# A nanobody against the PC4 C-terminal domain protein from Thermotogota

The starting design is a 121-residue nanobody (VHH) that the calculation cannot place on its target with any confidence. That target is a transcriptional coactivator p15 (PC4) C-terminal domain-containing protein from Thermotogota, possibly a single domain of it.

Target sequence: MQVIDKNETERIQIEMKSYKGKDYMDIRLFFKNDDGEWLPTKKGVTVGVNKLNDFVEAFKKEQESKPVES

Starting nanobody: DVQLQESGGGSVQAGGSLTLSCTASGLSNRDVIMGWYRQAPGKERELIATILGVGTANYKDSVQGRFIITRDNTGDNTKSTVTLQMNRLKPEDTAVYYCNTYDHERRKSTWGQGTRVTVSS

The two are predicted to dock like this:
Amino acid sequence: MQVIDKNETERIQIEMKSYKGKDYMDIRLFFKNDDGEWLPTKKGVTVGVNKLNDFVEAFKKEQESKPVES
Amino acid sequence: DVQLQESGGGSVQAGGSLTLSCTASGLSNRDVIMGWYRQAPGKERELIATILGVGTANYKDSVQGRFIITRDNTGDNTKSTVTLQMNRLKPEDTAVYYCNTYDHERRKSTWGQGTRVTVSS
């Protein structure tokens, strides 16, 4: 599981998961409740393992579209 | 008016399996987080599994690979059932297990009354 902090009560969790025999990457906003537990939100996407390479390629191409001279 | 009805607790020898069930009713929508907590004797209650919708399951490391949470949202939009399949049980899994719902918009939890699980060596 990889974590990117957003603020004191929110973080992005990136994790390979399995549900009912299907493997996927989950990229999701989590929040910390009043008891200090991290809980999922509806804000997220799942990427099936058969689409992970396409996802990474698209992500890299979008990142590379930024002007290099800045 | 969220209400929880839990079932499935009991006693089992180490290495055995149990299935817990929890039906929530009175939900305003099915997008609430449902989950299982447990409290062992002399310890604080701990979150062990959550599920949002029917495909976003999360587990505490100590139960990952042994416990499986699933959720059935068929039928009425005001009801949802979660199931915790507990496999390869160990004496340290002995606890009272609580079903929970959390509504993020209302910042409100609802708790079940708990079901006791005892795992003997």

All structures and binding effects here are predictions, and nothing has been measured. Numbering is sequential along each chain, with no antibody scheme. Each mutant is made from, and compared with, the best design so far, called the incumbent.

## CDR2 and neighbouring CDR1

The first mutant changes T to F at position 50 and A to W at position 57, both in CDR2, and ranks worse. Small side chains give way to bulky aromatics, but neither design has a reliable placement, so contacts cannot explain the decline.

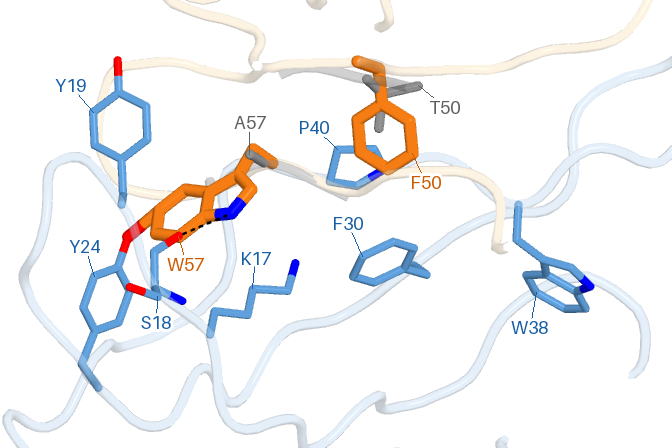
T to F at position 50 and A to W at position 57, with old side chains gray, new ones orange, and target residues including Y19, F30 and P40 blue. In every panel, a dashed line is a polar contact in that particular model; the text counts only contacts that most of the models share.

Changing V to W at position 54 and T to Y at position 56 leaves the ranking about the same. These CDR2 rings offer more surface to bury, yet no definite binding mode emerges.

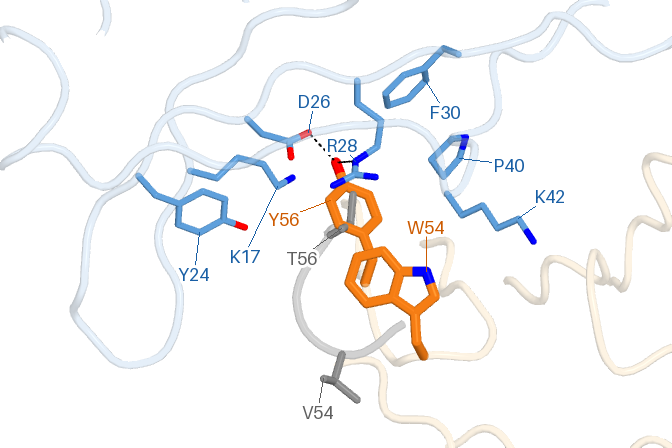
V to W at position 54 and T to Y at position 56, with target Y24, D26, R28 and K42.

G to I at position 55 with A to L at position 57 also makes little difference. CDR2 becomes more hydrophobic and gives up a flexible glycine, and the placement stays uncertain.

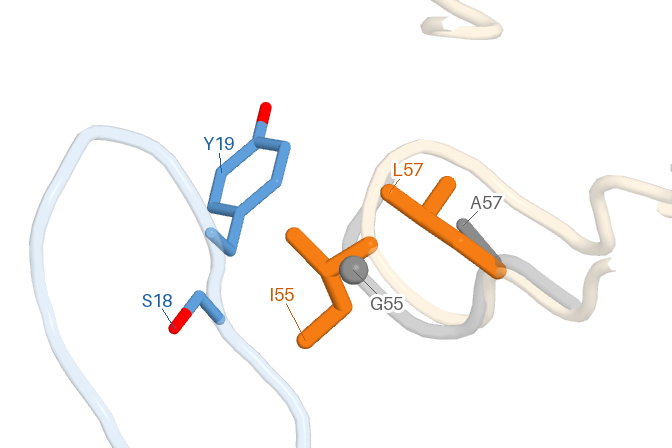
G to I at position 55 and A to L at position 57, with target S18 and Y19.

I to T at position 33 in CDR1, paired with N to G at position 58 in CDR2, is predicted to be tolerated, without gain. Trimming these side chains does not settle the nanobody either, so the start remains the incumbent.

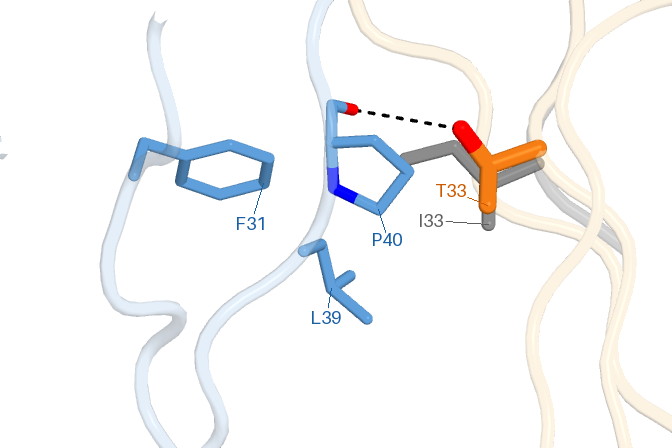
I to T at position 33, with target F31, L39 and P40.

## CDR3 alongside the other loops

A to P at position 57 in CDR2 and S to R at position 109 in CDR3 are together favored by the calculation. The nanobody now has a credible pose. Its P57 rests against target Y19 and makes a backbone hydrogen bond to target K17, while its R109 forms salt bridges with target D35 and E37.

Proline may stiffen the loop while offering a ring to the tyrosine, and arginine can reach acidic groups that serine cannot. Either could be responsible, and both are carried forward.

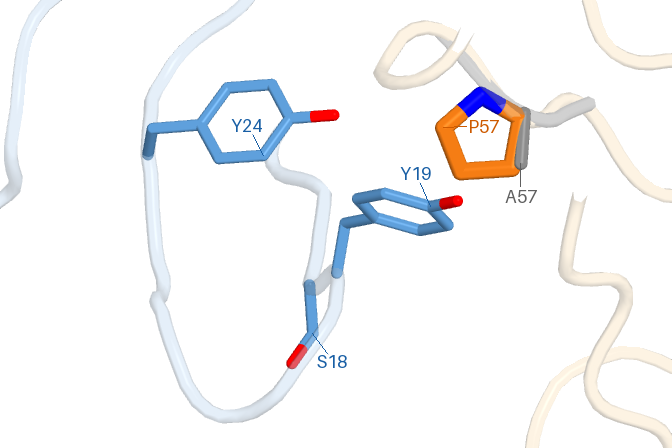
A to P at position 57, with target S18, Y19 and Y24.

I to V at position 33 plus T to Y at position 56 ranks about level with this new incumbent. Binder residue 33 moves from target F31 and L39 to P40, and residue 56 keeps target R28 while adding T46. In CDR3, H104 gains contact with target L39, P40 and T41, and Y102 loses target F31. The rearrangement brings no net benefit, and the mutant is set aside.

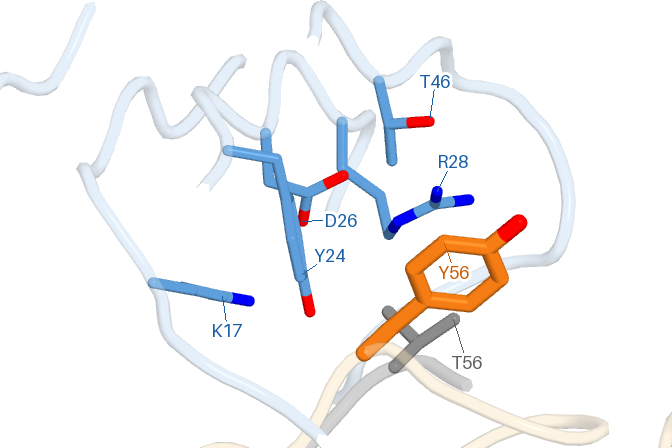
T to Y at position 56, with target Y24, D26, R28 and T46.

Combining T to Y at position 56 with R to L at position 106 is disfavored. In the incumbent, T56 lies against target R28, and R106 in CDR3 has no lasting partner. The mutant can no longer be placed reliably, which those contacts do not explain.

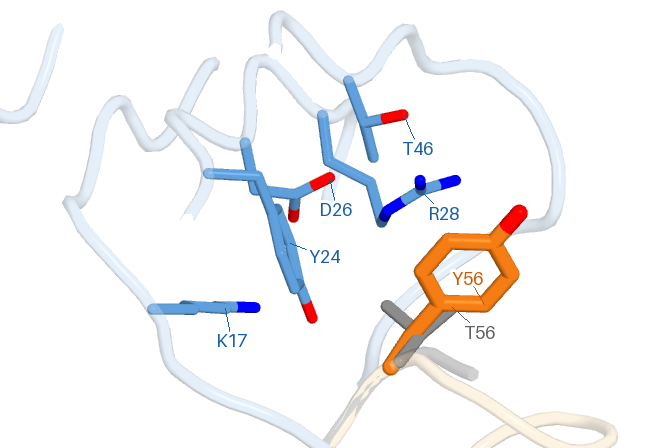
T to Y at position 56, with target K17, Y24, D26, R28 and T46.

I to D at position 51 with R to E at position 107 ranks far worse. Beforehand, I51 in CDR2 sits against target Y19, and R107 in CDR3 forms a salt bridge with target D34. Afterwards, no dependable pose remains. A carboxylate is a poor replacement for a hydrophobic group beside a ring, and glutamate should repel aspartate, so both substitutions are plausible causes.

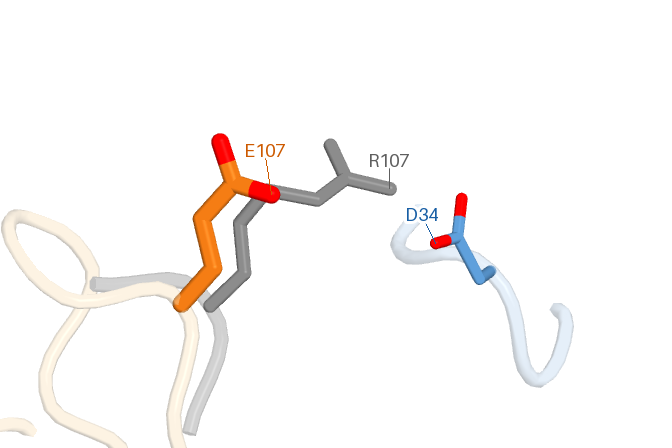
R to E at position 107 near target D34, with the mutant laid onto the earlier design's pose.

## Around target F31, L39 and P40

On its own, I to V at position 33 is predicted to be advantageous and joins the incumbent. The shorter side chain again trades target F31 and L39 for P40, and binder Y102 loses target F31. Binder H104 settles against target L39 and T41 and hydrogen-bonds to the backbone of P40.

Removing a methyl group may give CDR3 room to fit. Since the same substitution brings no gain alongside Y56, that tyrosine appears to carry a cost in this background.

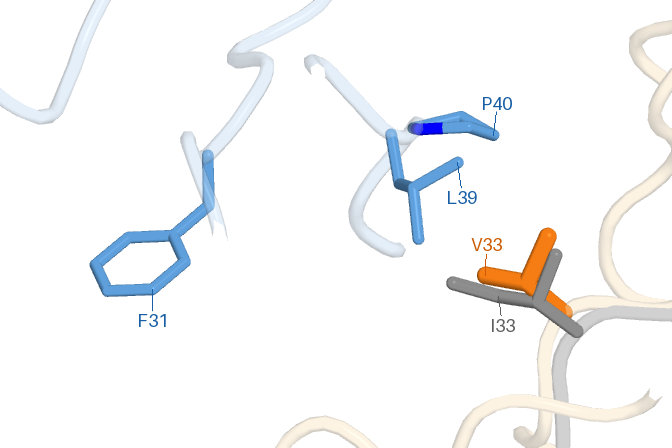
I to V at position 33, with target F31, L39 and P40.

The calculation disfavors R to Y at position 107. In the incumbent this arginine only grazes target D34, whereas the tyrosine leans on target F31. A positive charge near the acidic loop may be worth more than an aromatic contact, even without a close salt bridge.

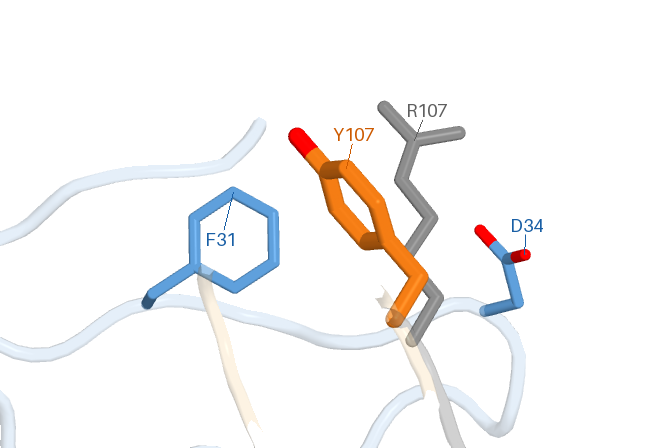
R to Y at position 107, with target F31 and D34.

T to I at position 50 together with I to Y at position 51 ranks worse. Binder I50 presses on target P40, where threonine only brushes L39 and P40, and Y51 retains the contact with target Y19. Binder V54 also reaches target K42, and binder T56 hydrogen-bonds to target D26. These apparent gains leave the decline unexplained.

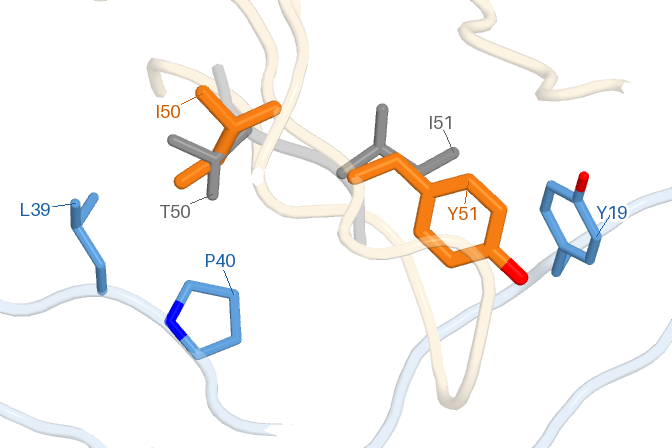
T to I at position 50 and I to Y at position 51, with target Y19, L39 and P40.

Y to D at position 102 in CDR3 is predicted to be severely damaging. Tyrosine spans target N33 and L39, while aspartate keeps only L39. Framework L47 picks up target E37, but binder H104 loses its hold on target L39, P40 and T41. The ring probably both covers the leucine and supports the loop, tasks for which a short, charged side chain is poorly suited.

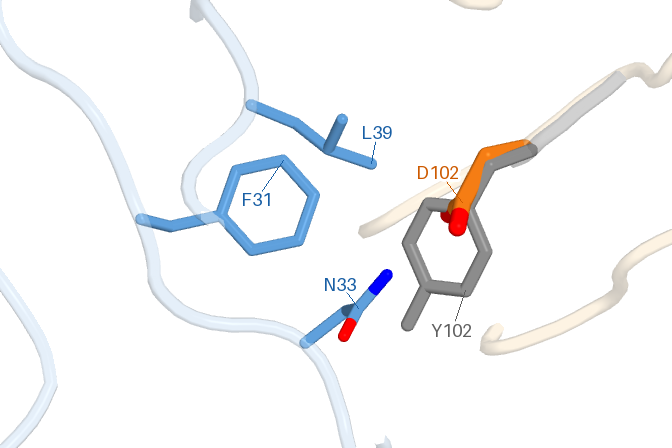
Y to D at position 102, with target F31, N33 and L39.

## The CDR1 edge

N to S at position 29 with R to S at position 30 ranks better, and both serines are kept. Neither position touches the target consistently, before or after. Elsewhere, binder T50 gains target P40, binder L52 shifts from target K42 to R28, and binder D31 loses its salt bridge to target K42. The benefit seems indirect, perhaps arising from how the loops sit, and cannot be assigned to either serine.

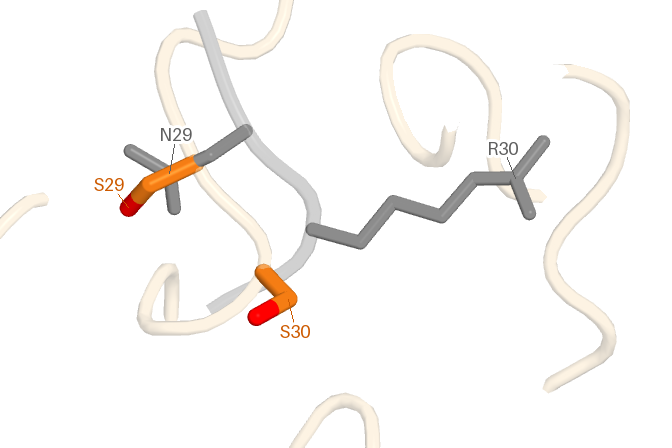
N to S at position 29 and R to S at position 30, with no target residue close enough to draw.

## CDR2 and CDR3 on the target's strands

V to G at position 54 combined with T to Y at position 56 is favored and becomes the incumbent. Position 54 has no stable partner in either form. Binder T56 contacts target D26 and R28, and tyrosine extends that coverage to Y24 and T46.

A broad ring with a polar tip suits this mixed aromatic and charged surface. However, none of the earlier Y56 mutants improves the ranking. Glycine may let the loop accommodate the ring, or the altered CDR1 may matter, but no mutant separates these effects.

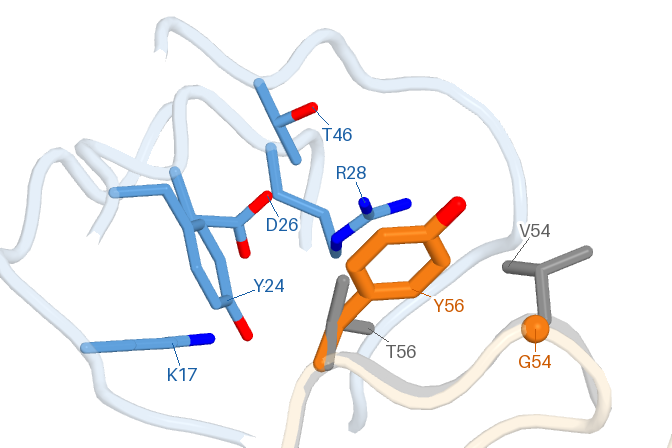
V to G at position 54 and T to Y at position 56, with target Y24, D26, R28 and T46.

Y to K at position 56 plus E to P at position 105 is strongly disfavored. Lysine retains target Y24, R28 and T46, but loses D26 and brings a positive charge close to R28. Position 105 in CDR3 has no persistent contact either way, yet neighbouring H104 lets go of target L39, P40 and T41. Repulsion and a proline-distorted loop could both contribute, despite a restored salt bridge from binder D31 to target K42.

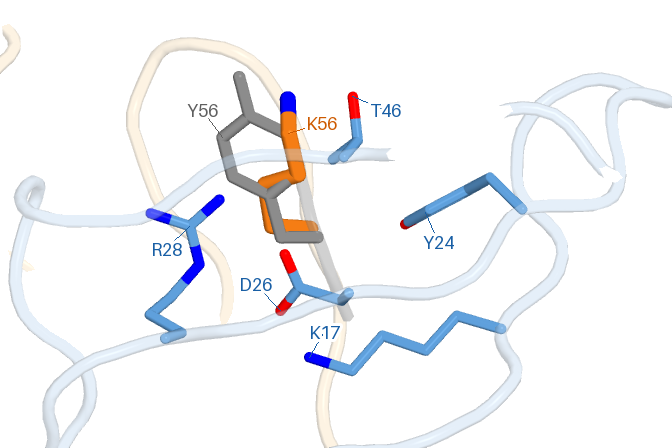
Y to K at position 56, with target Y24, D26, R28 and T46.

With G to P at position 55, the design ranks far worse. Glycine only skims target Y19, while proline lies against it and makes a backbone hydrogen bond to target Y24. However, binder L52 slips from target R28 to K42, binder Y56 loses target Y24, and binder H104 loses target T41. Proline's restricted backbone probably pulls its neighbours out of place.

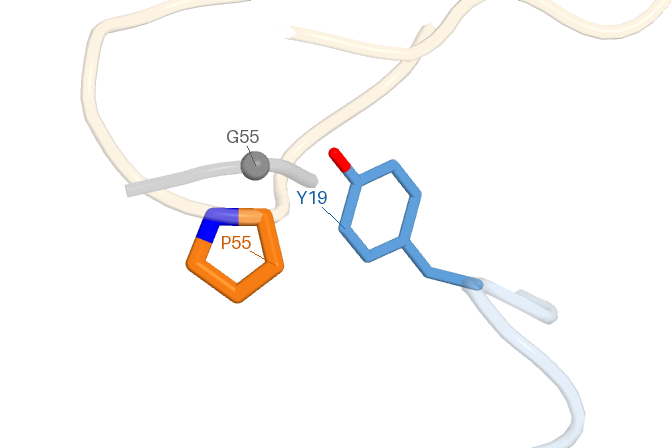
G to P at position 55, with target Y19.

Y to Q at position 102 is predicted to be damaging. Glutamine keeps target L39 and replaces the ring's contact with target N33 by a hydrogen bond. Binder D31 pairs with target K42 and binder L47 meets target E37, but binder L52 loses target R28, and H104 in CDR3 loses target L39 and the P40 hydrogen bond. Since a neutral replacement also unsettles H104, the missing ring looks important beyond any effect of charge.

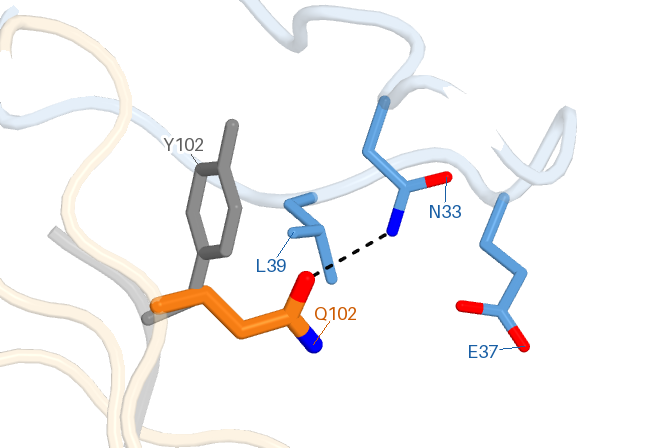
Y to Q at position 102, with target N33, E37 and L39.

The calculation strongly disfavors G to Y at position 55 with Y to E at position 56. Binder residue 55 goes from skimming target Y19 to contacting R28 and K42. Binder E56 keeps target Y24 and T46 and forms a salt bridge with R28, but sits near the like-charged D26. Binder T50 loses target P40, and binder L52 moves from target R28 to K42. Repulsion, the lost ring at position 56 or the lost glycine may outweigh the new bridge.

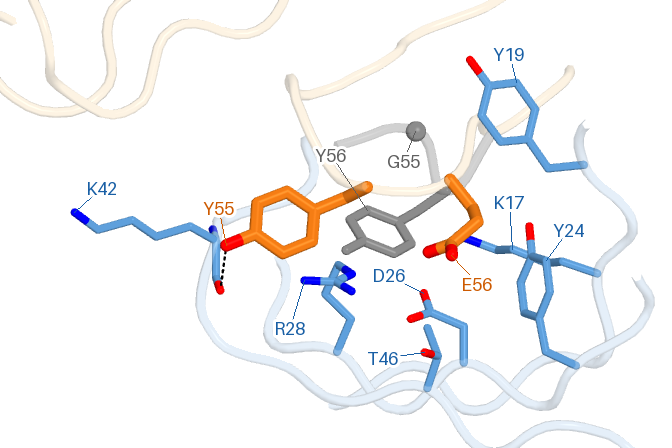
G to Y at position 55 and Y to E at position 56, with target Y19, Y24, D26, R28 and K42.

## The whole interface

The best design overall carries S29, S30, V33, G54, Y56, P57 and R109. It ranks far better than the start, and its predicted interface is moderately confident.

Final nanobody: DVQLQESGGGSVQAGGSLTLSCTASGLSSSDVVMGWYRQAPGKERELIATILGGGYPNYKDSVQGRFIITRDNTGDNTKSTVTLQMNRLKPEDTAVYYCNTYDHERRKRTWGQGTRVTVSS

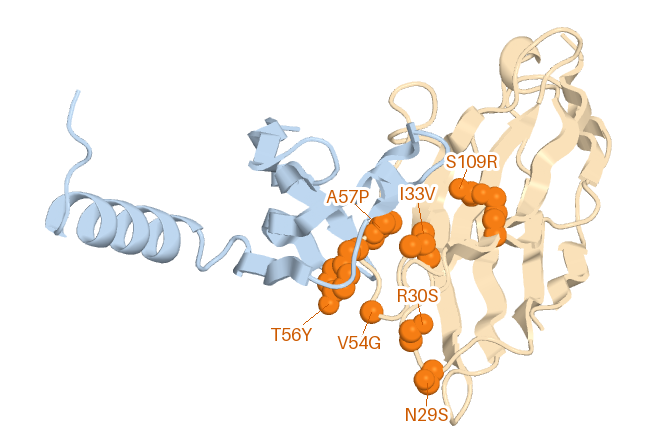
The final complex, with the target pale blue, the binder pale orange, and side chains that differ from the start as orange spheres.

The predictions favor nonpolar side chains around target Y19, supplied by binder I51 and P57. The framework helps here, with T70 and the R71 backbone meeting target Y19 and D72 pairing with target K20. Binder N58 hydrogen-bonds to target K17 and rests on F30. Binder Y56 covers the target's Y24, D26, R28 and T46 patch, though it is favored only in the background containing G54 and the CDR1 serines.

Around target L39 and P40, the preference is for a compact V33, an aromatic Y102 and a hydrogen-bonding H104 on the binder, supported by T50 and L52. The target's acidic D34, D35 and E37 are matched by binder R107 and R109, with framework Y37 also hydrogen-bonding to target E37.

The predictions argue against replacing binder G55, removing the ring at position 102, or giving up the positive charge at position 107. Paired substitutions also suggest, less firmly, avoiding extra bulk at positions 50 and 51, an acid at position 51, and either charge at position 56, where the target presents an acid and a base side by side.